A phenylalanine on a loop of the target, together with a tyrosine on an adjacent helix, forms an aromatic patch at one end of the site considered here. From there the site runs along a partly nonpolar helical face to a cluster of polar and acidic side chains. The target is UPF0102 protein A2Z11_01540 from the Microgenomates group, and the binder is a 64-residue minibinder. None of the binders has been made or assayed, and all structures and binding effects are predictions.

Target sequence: MVDKQKTGKKGEDLAVLLLRKEGYKILDRNFHSRFGEIDIVAIDGDTLVFVEVKTRWSKEYGRPEESISPRKIRSITKVGQYYVAIREGLPQSERIDLVAIEIDENGKVARKELIKNISGW

Starting binder sequence: MPSDRDNMTEAEMKALYEQVRRQFLESRGDARARAAARALAEAFRAHPKGREFEQGLLDLLASQ

Predicted complex (target, then binder):
């Protein structure tokens, strides 16, 4: 049985590689606050991007979830406002992106996908 | 100081207050700066020594 934390760290590492390949500059990983957490904070051109990483260990072939609940969006938004309060030199525009990663039982990447601007707000 | 904890010293709270105040004034209180000030004020409210700094941010928000 695969350790849940080990799977999450592998997925986050893969997300960082994907984001860098797509031209993002990584500012922070695993940003924690009293308001919640952001998996990755990055810059894409002139936009501050808060990135949620969804990683699952596939036990059967199925479709990954490609959306984030409104509650999670509100949480990321609040944490992001706090991040802006405590950092300097950030781009003025902001958005939320999703990286979805599915890892098969052999530890290989079965799927990875970057979905930009998932806030829906 | 660890980025995953909100344990702020008084000196750190003062520095963040001044940073957010500067951002607010430079932007003339735009929506982003107001949201940042509110988030920081909420964090200060939760801090045992944050009352004065919270009040400073609330006064700033009320000024525009």
């Amino acid at each position: 049985m695969v350790d849940k934390q080990k799977t999450g760290k592998k997925g986050e590492d893969l997300a960082v590689l994907l984001l860098r390949k797509e031209g993002y500059k990584i500012l922070d990983r695993n940003f924690h606050s009293r308001f919640g957490e952001i998996d990755i904070v990055a810059i894409d051109g002139d936009t501050l991007v808060f990135v949620e990483v969804k990683t699952r260990w596939s036990k059967e072939y199925g479709r990954p979830e490609e959306s984030i609940s409104p509650r999670k969006i509100r949480s990321i938004t609040k944490v992001g406002q706090y991040y802006v309060a405590i950092r300097e030199g950030l781009p003025q525009s902001e958005r939320i992106d999703l990286v979805a990663i599915e890892i098969d039982e052999n530890g290989k990447v079965a799927r990875k996908e970057l979905i930009k601007n998932i806030s829906g707000w | 100081m660890p980025s995953d904890r909100d344990n702020m010293t008084e000196a750190e709270m003062k520095a963040l207050y001044e940073q957010v105040r500067r951002q607010f004034l430079e932007s003339r209180g735009d929506a982003r700066a107001r949201a940042a000030a509110r988030a920081l004020a909420e964090a200060f409210r939760a801090h045992p020594k944050g009352r004065e700094f919270e009040q400073g941010l609330l006064d700033l928000l009320a000024s525009q």

In the starting model, binder helix 1 places L16 against target I86, V20 against target A85, and Q19 and R22 beside target E88. Binder helix 2 spans the site, from R32 at target Q92 and E94 to E42, A43 and A46 around target R34, F35 and Y82. Each candidate is built on the running best and compared with it, beginning with the starting binder.

Candidate 1 combines R22->A and A35->K and underperforms the starting binder in silico by a wide margin. Binder R22 forms a salt bridge with target E88, and binder A35 rests against target Q81. The mutant has no reliably modelled binding mode. Either the lost charge pair or crowding by lysine could be responsible.

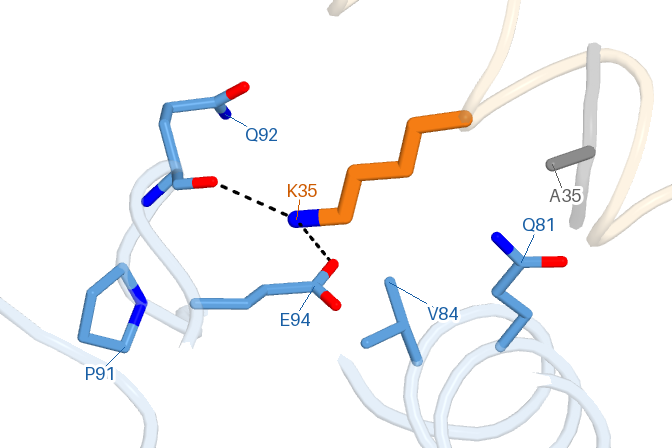
Binder mutation A35->K, with the old side chain in gray, the new one in orange and target Q81, V84, P91, Q92 and E94 in blue. In every panel, a dashed line is a polar contact in that particular model; the description keeps to bonds found in a majority of the models.

Candidate 2, A35->E alone, also greatly underperforms in silico. The methyl group that meets target Q81 becomes a longer, charged side chain, and the binder can no longer be placed with confidence. Helix 2 may lie too close to the target here to accept glutamate.

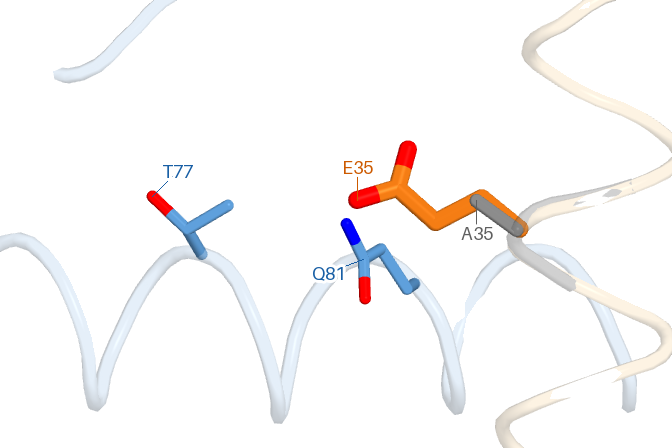
Binder A35->E beside target T77 and Q81, overlaid on the starting pose.

With L40->Y and E42->R, candidate 3 underperforms heavily in silico. Binder L40 only grazes target Y82 and A85, whereas binder E42 lies against target F35 and pairs with target K78. Arginine would bring a like charge toward K78 and tyrosine would need more room, but no dependable complex is available to check either explanation.

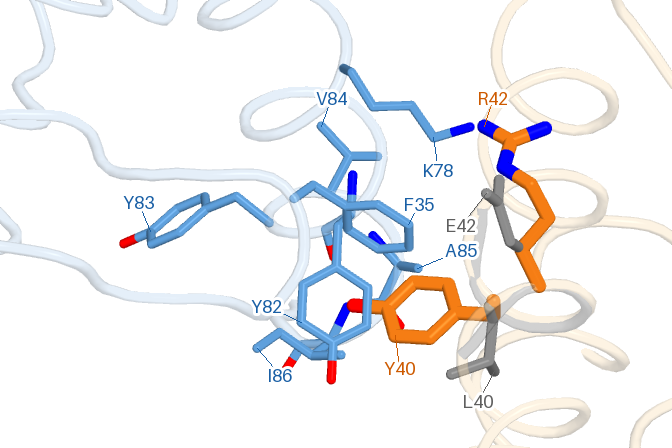
Binder L40->Y and E42->R on the starting pose, near target F35, K78, Y82 and A85.

Candidate 4 carries R32->H and markedly underperforms in silico. Binder R32 contacts target V84, hydrogen-bonds to target Q92 and the P91 backbone, and forms a salt bridge with target E94. Histidine is shorter and mostly neutral, so it probably cannot span this network, and the mutant's placement is uncertain.

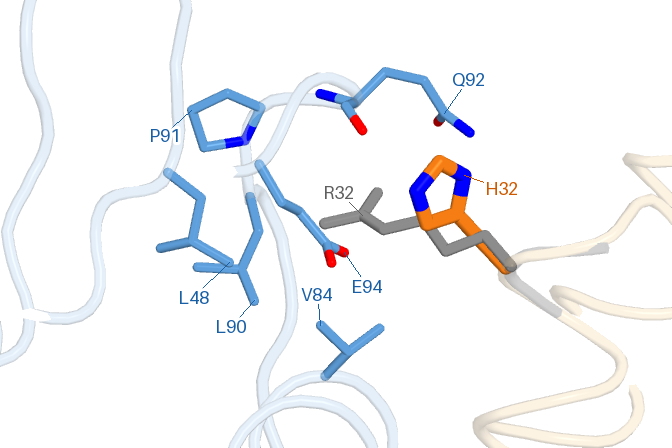
Binder R32->H on the starting pose, among target V84, P91, Q92 and E94.

L40->I, in candidate 5, underperforms severely in silico. The light contact of binder L40 with target Y82 and A85 does not explain why the model fails to settle on a complex. Isoleucine branches next to the backbone and may fit less well within helix 2.

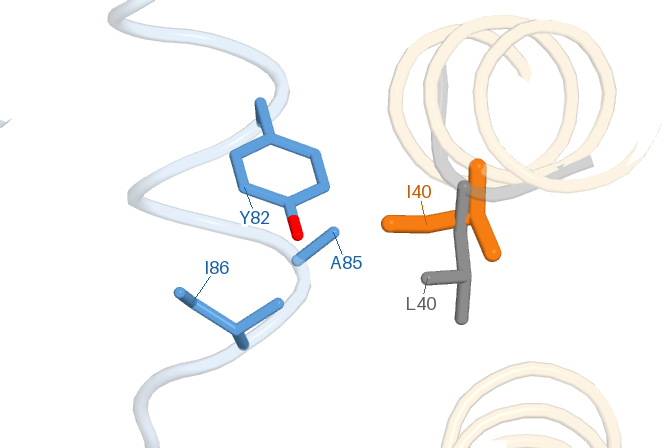
Binder L40->I with target Y82, A85 and I86.

Candidate 6 introduces A43->V and outperforms the starting binder in silico by a wide margin. Alanine at this helix 2 position touches target F35 and Y82; valine keeps both contacts and also reaches target R34. Its added methyl groups plausibly fill space against the aromatic patch. Elsewhere, binder A36 gains contact with target V84, while binder Q19 loses its hydrogen bond to the target R87 backbone. This candidate becomes the running best.

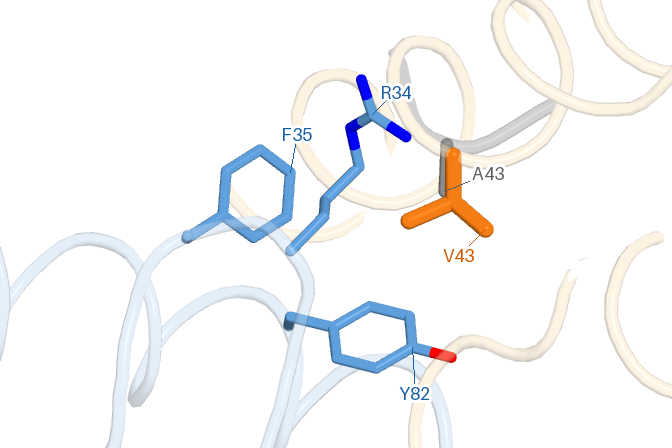
Binder A43->V with target R34, F35 and Y82.

Adding M1->R and V20->M gives candidate 7, which outperforms the running best in silico. At the binder's N-terminus, methionine only brushes target D28, whereas arginine forms a salt bridge with it, although close to the like charge of target R87. On helix 1, M20 contacts target A85 as valine does, and binder L40 now settles against A85 too. The gain could reflect the charge pair, closer nonpolar packing or both. Both mutations are carried forward with A43->V.

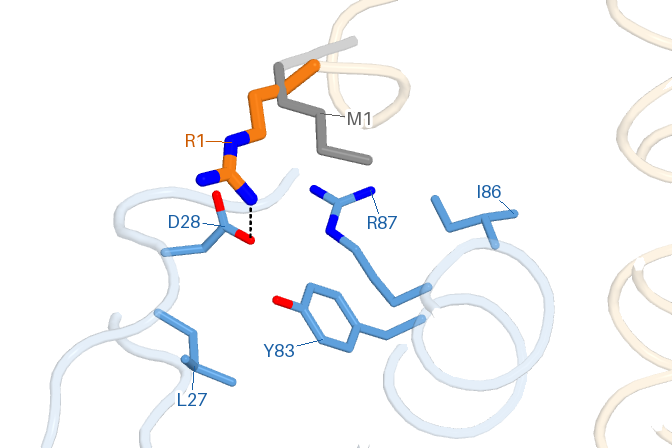
Binder M1->R near target D28, I86 and R87.

Candidate 8, A46->Q, underperforms the new running best in silico. Both side chains lie against target R34 from binder helix 2, so the contacts leave the decline unexplained. Glutamine gains no modelled hydrogen bond to the target in return for its length and polarity.

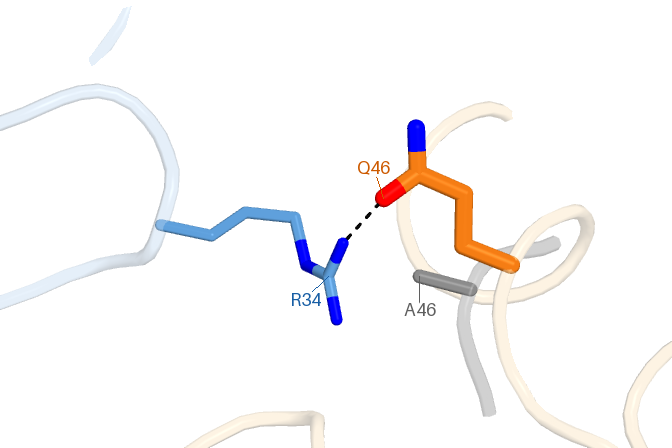
Binder A46->Q beside target R34.

The pair L40->K and E42->K makes candidate 9 underperform sharply in silico. In the running best, binder L40 sits against target Y82 and A85, and E42 still pairs with target K78. The lysines would put charge into a nonpolar contact and replace attraction with repulsion. Either could account for the lack of a well-defined complex.

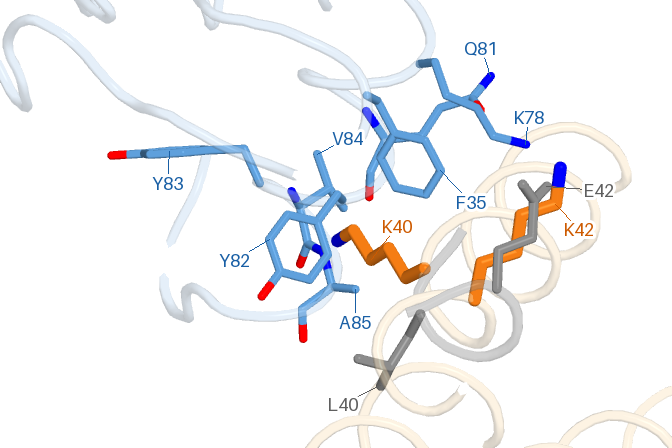
Binder L40->K and E42->K on the running best's pose, near target F35, K78, Y82 and A85.

Candidate 10 joins D4->T with V43->W and greatly underperforms in silico. Binder loop residue D4 hardly reaches target H32, while V43 is seated against target R34, F35 and Y82. An oversized indole is the likelier reason that the binding mode becomes uncertain, although the two mutations are not separated.

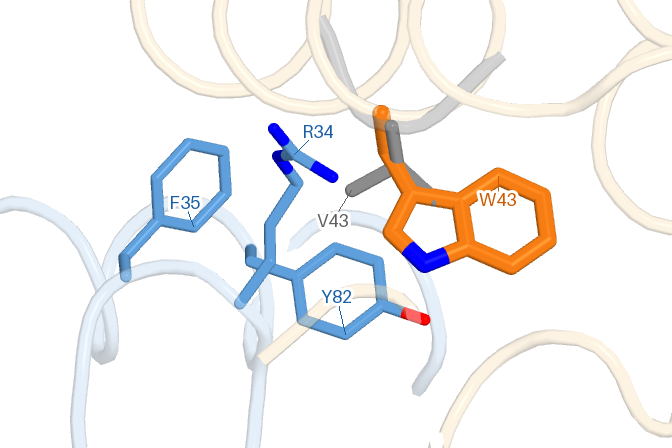
Binder V43->W on the running best's pose, with target R34, F35 and Y82.

Candidate 11, P2->S, performs about level with the running best in silico. Proline in the binder's N-terminal loop touches target I86, and serine makes no persistent target contact, which suggests that this peripheral interaction contributes little. The mutation is not retained.

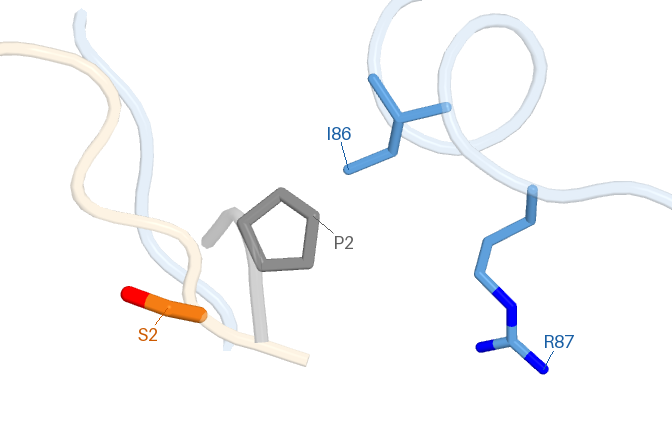
Binder P2->S near target I86 and R87.

With Q23->F, candidate 12 underperforms in silico by a large margin. Q23, on binder helix 1, hydrogen-bonds to the backbone of target V84. A phenyl ring is bulkier and cannot supply that bond, which may be why no reliable arrangement is predicted.

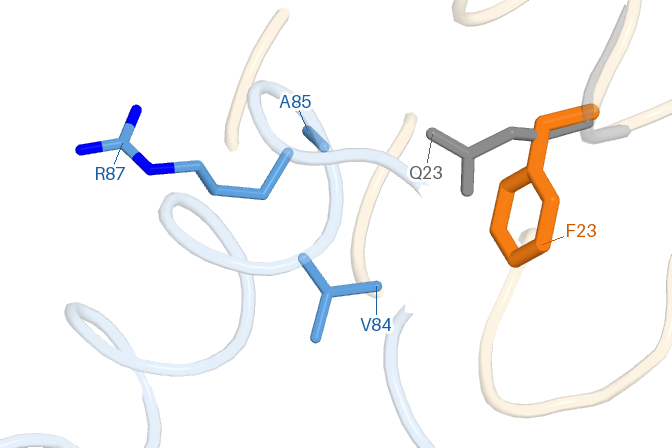
Binder Q23->F on the running best's pose, beside target V84, A85 and R87.

Candidate 13 carries P2->M and V43->E and underperforms severely in silico. The original residues contact target I86 and the aromatic patch, respectively, and the mutant cannot be positioned with confidence. Since position 2 tolerates serine, suspicion falls on the cost of burying a carboxylate against target F35 and Y82, even with R34 nearby. An effect of methionine is not excluded.

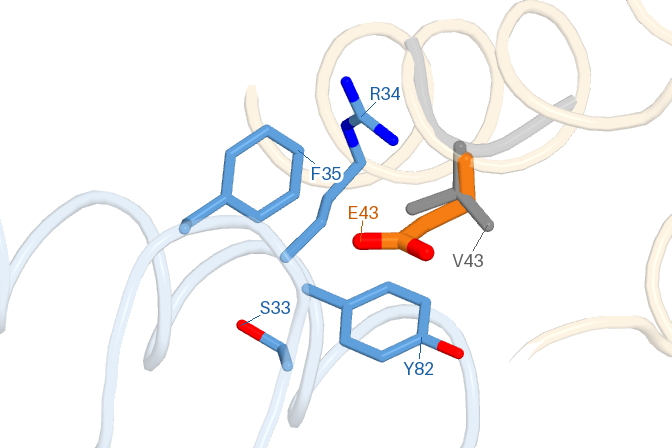
Binder V43->E on the running best's pose, with target S33, R34, F35 and Y82.

D4->N and L40->I together, in candidate 14, underperform heavily in silico. Binder D4 has only a glancing contact with target H32, whereas L40 lies against target Y82 and A85. The complex is poorly defined, as with L40->I alone in candidate 5, so the altered branching at position 40 is the probable cause.

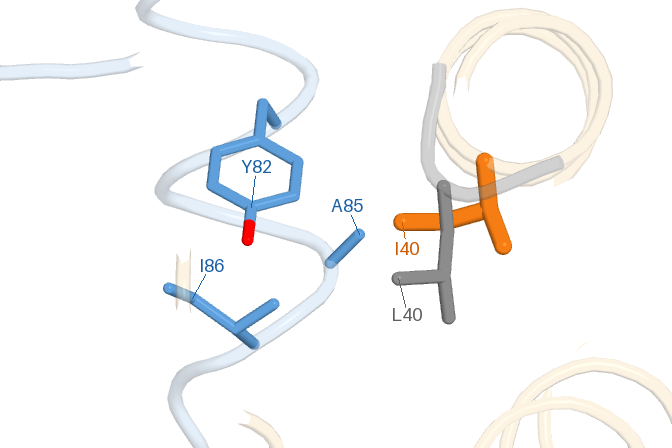
Binder L40->I beside target Y82, A85 and I86.

Candidate 15 combines R32->S with A46->Q and underperforms sharply in silico. Serine is too short to reproduce the bonds from binder R32 to target P91, Q92 and E94, and no trustworthy pose emerges. A46->Q alone keeps its contact with target R34 and costs less, which implicates R32->S in the further loss.

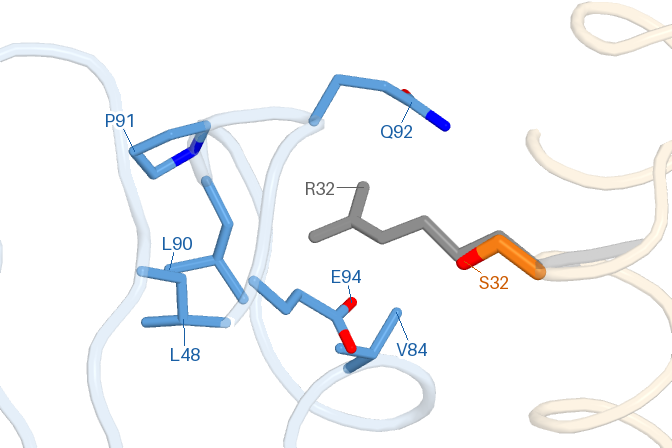
Binder R32->S on the running best's pose, among target V84, P91, Q92 and E94.

Bearing A35->R and E42->L, candidate 16 greatly underperforms in silico. Binder R35 still contacts target Q81 and L42 still contacts target F35, but the salt bridge to target K78 disappears. Nonpolar contact may be a poor substitute for that charge pair, although the larger residue at position 35 could also contribute.

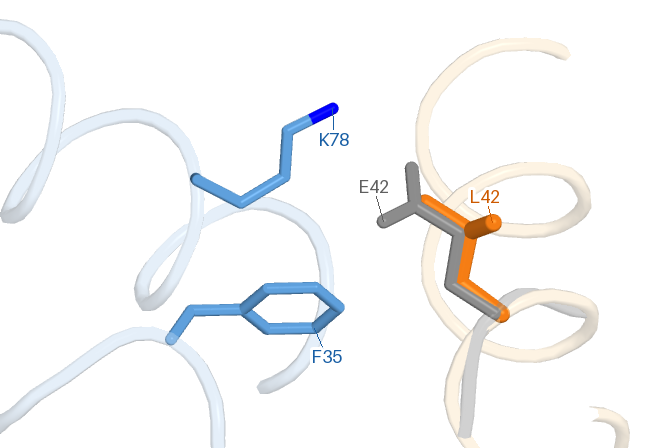
Binder E42->L with target F35 and K78.

Candidate 17, R32->A alone, underperforms in silico by a wide margin. Alanine lacks both the long chain that lies on target V84 and the guanidinium group that engages target P91, Q92 and E94, and the binder's position becomes uncertain. Together with the histidine and serine results, this suggests that the arginine anchors this end of helix 2.

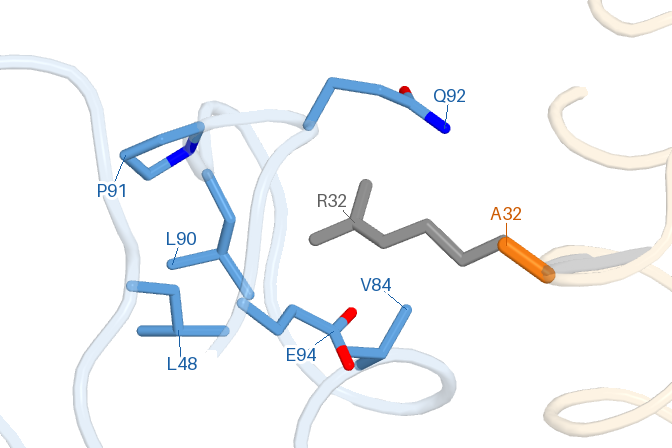
Binder R32->A on the running best's pose, among target V84, P91, Q92 and E94.

In candidate 18, V43->I underperforms the running best in silico. Isoleucine meets target R34, F35 and Y82 just as valine does, so the contact partners do not explain the difference. Alongside alanine and tryptophan, it suggests a space that valine fills and larger side chains overfill.

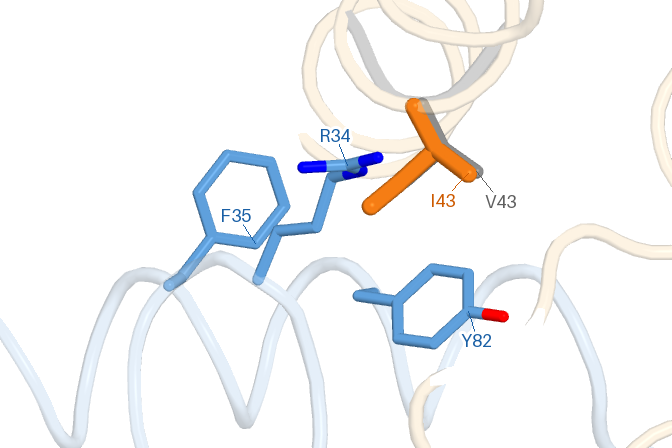
Binder V43->I with target R34, F35 and Y82.

The overall best is candidate 7, which carries M1->R, V20->M and A43->V. It far outperforms the starting binder in silico, and its interface is predicted with confidence.

Final binder sequence: RPSDRDNMTEAEMKALYEQMRRQFLESRGDARARAAARALAEVFRAHPKGREFEQGLLDLLASQ

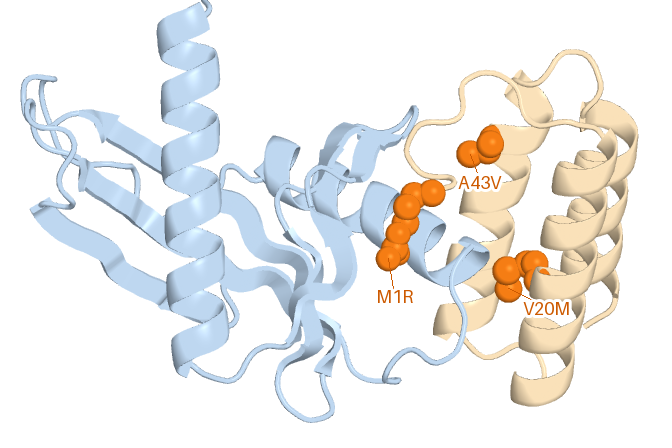
The whole final complex, with the target in pale blue, the binder in pale orange and the side chains that differ from the start as orange spheres.

Against this target, the predictions favor a helix held by polar bonds at one end and closely fitted packing at the other. Binder position 32 calls for arginine, which reaches target P91, Q92 and E94. Position 43 does best with valine against target R34, F35 and Y82. Glutamate at 42 complements target K78, although it is changed only alongside other mutations. Leucine is preferred at 40 and alanine at 35 and 46, while the unvaried alanines at 36 and 39 complete the face that meets the target helix.

On binder helix 1, the models favor glutamine at 23 for its hydrogen bond to the target V84 backbone. Binder Q19 adds another backbone bond, and L16 and M20 cover target I86 and A85. Arginine at 1, opposite target D28, is favored jointly with M20, whereas position 2 tolerates serine. Predicted binding suffers in candidates that shorten R32, put long charged residues at 35, replace leucine at 40 even with isoleucine, remove the acid at 42, place an aromatic ring at 23, or give position 43 a charge or more bulk than valine.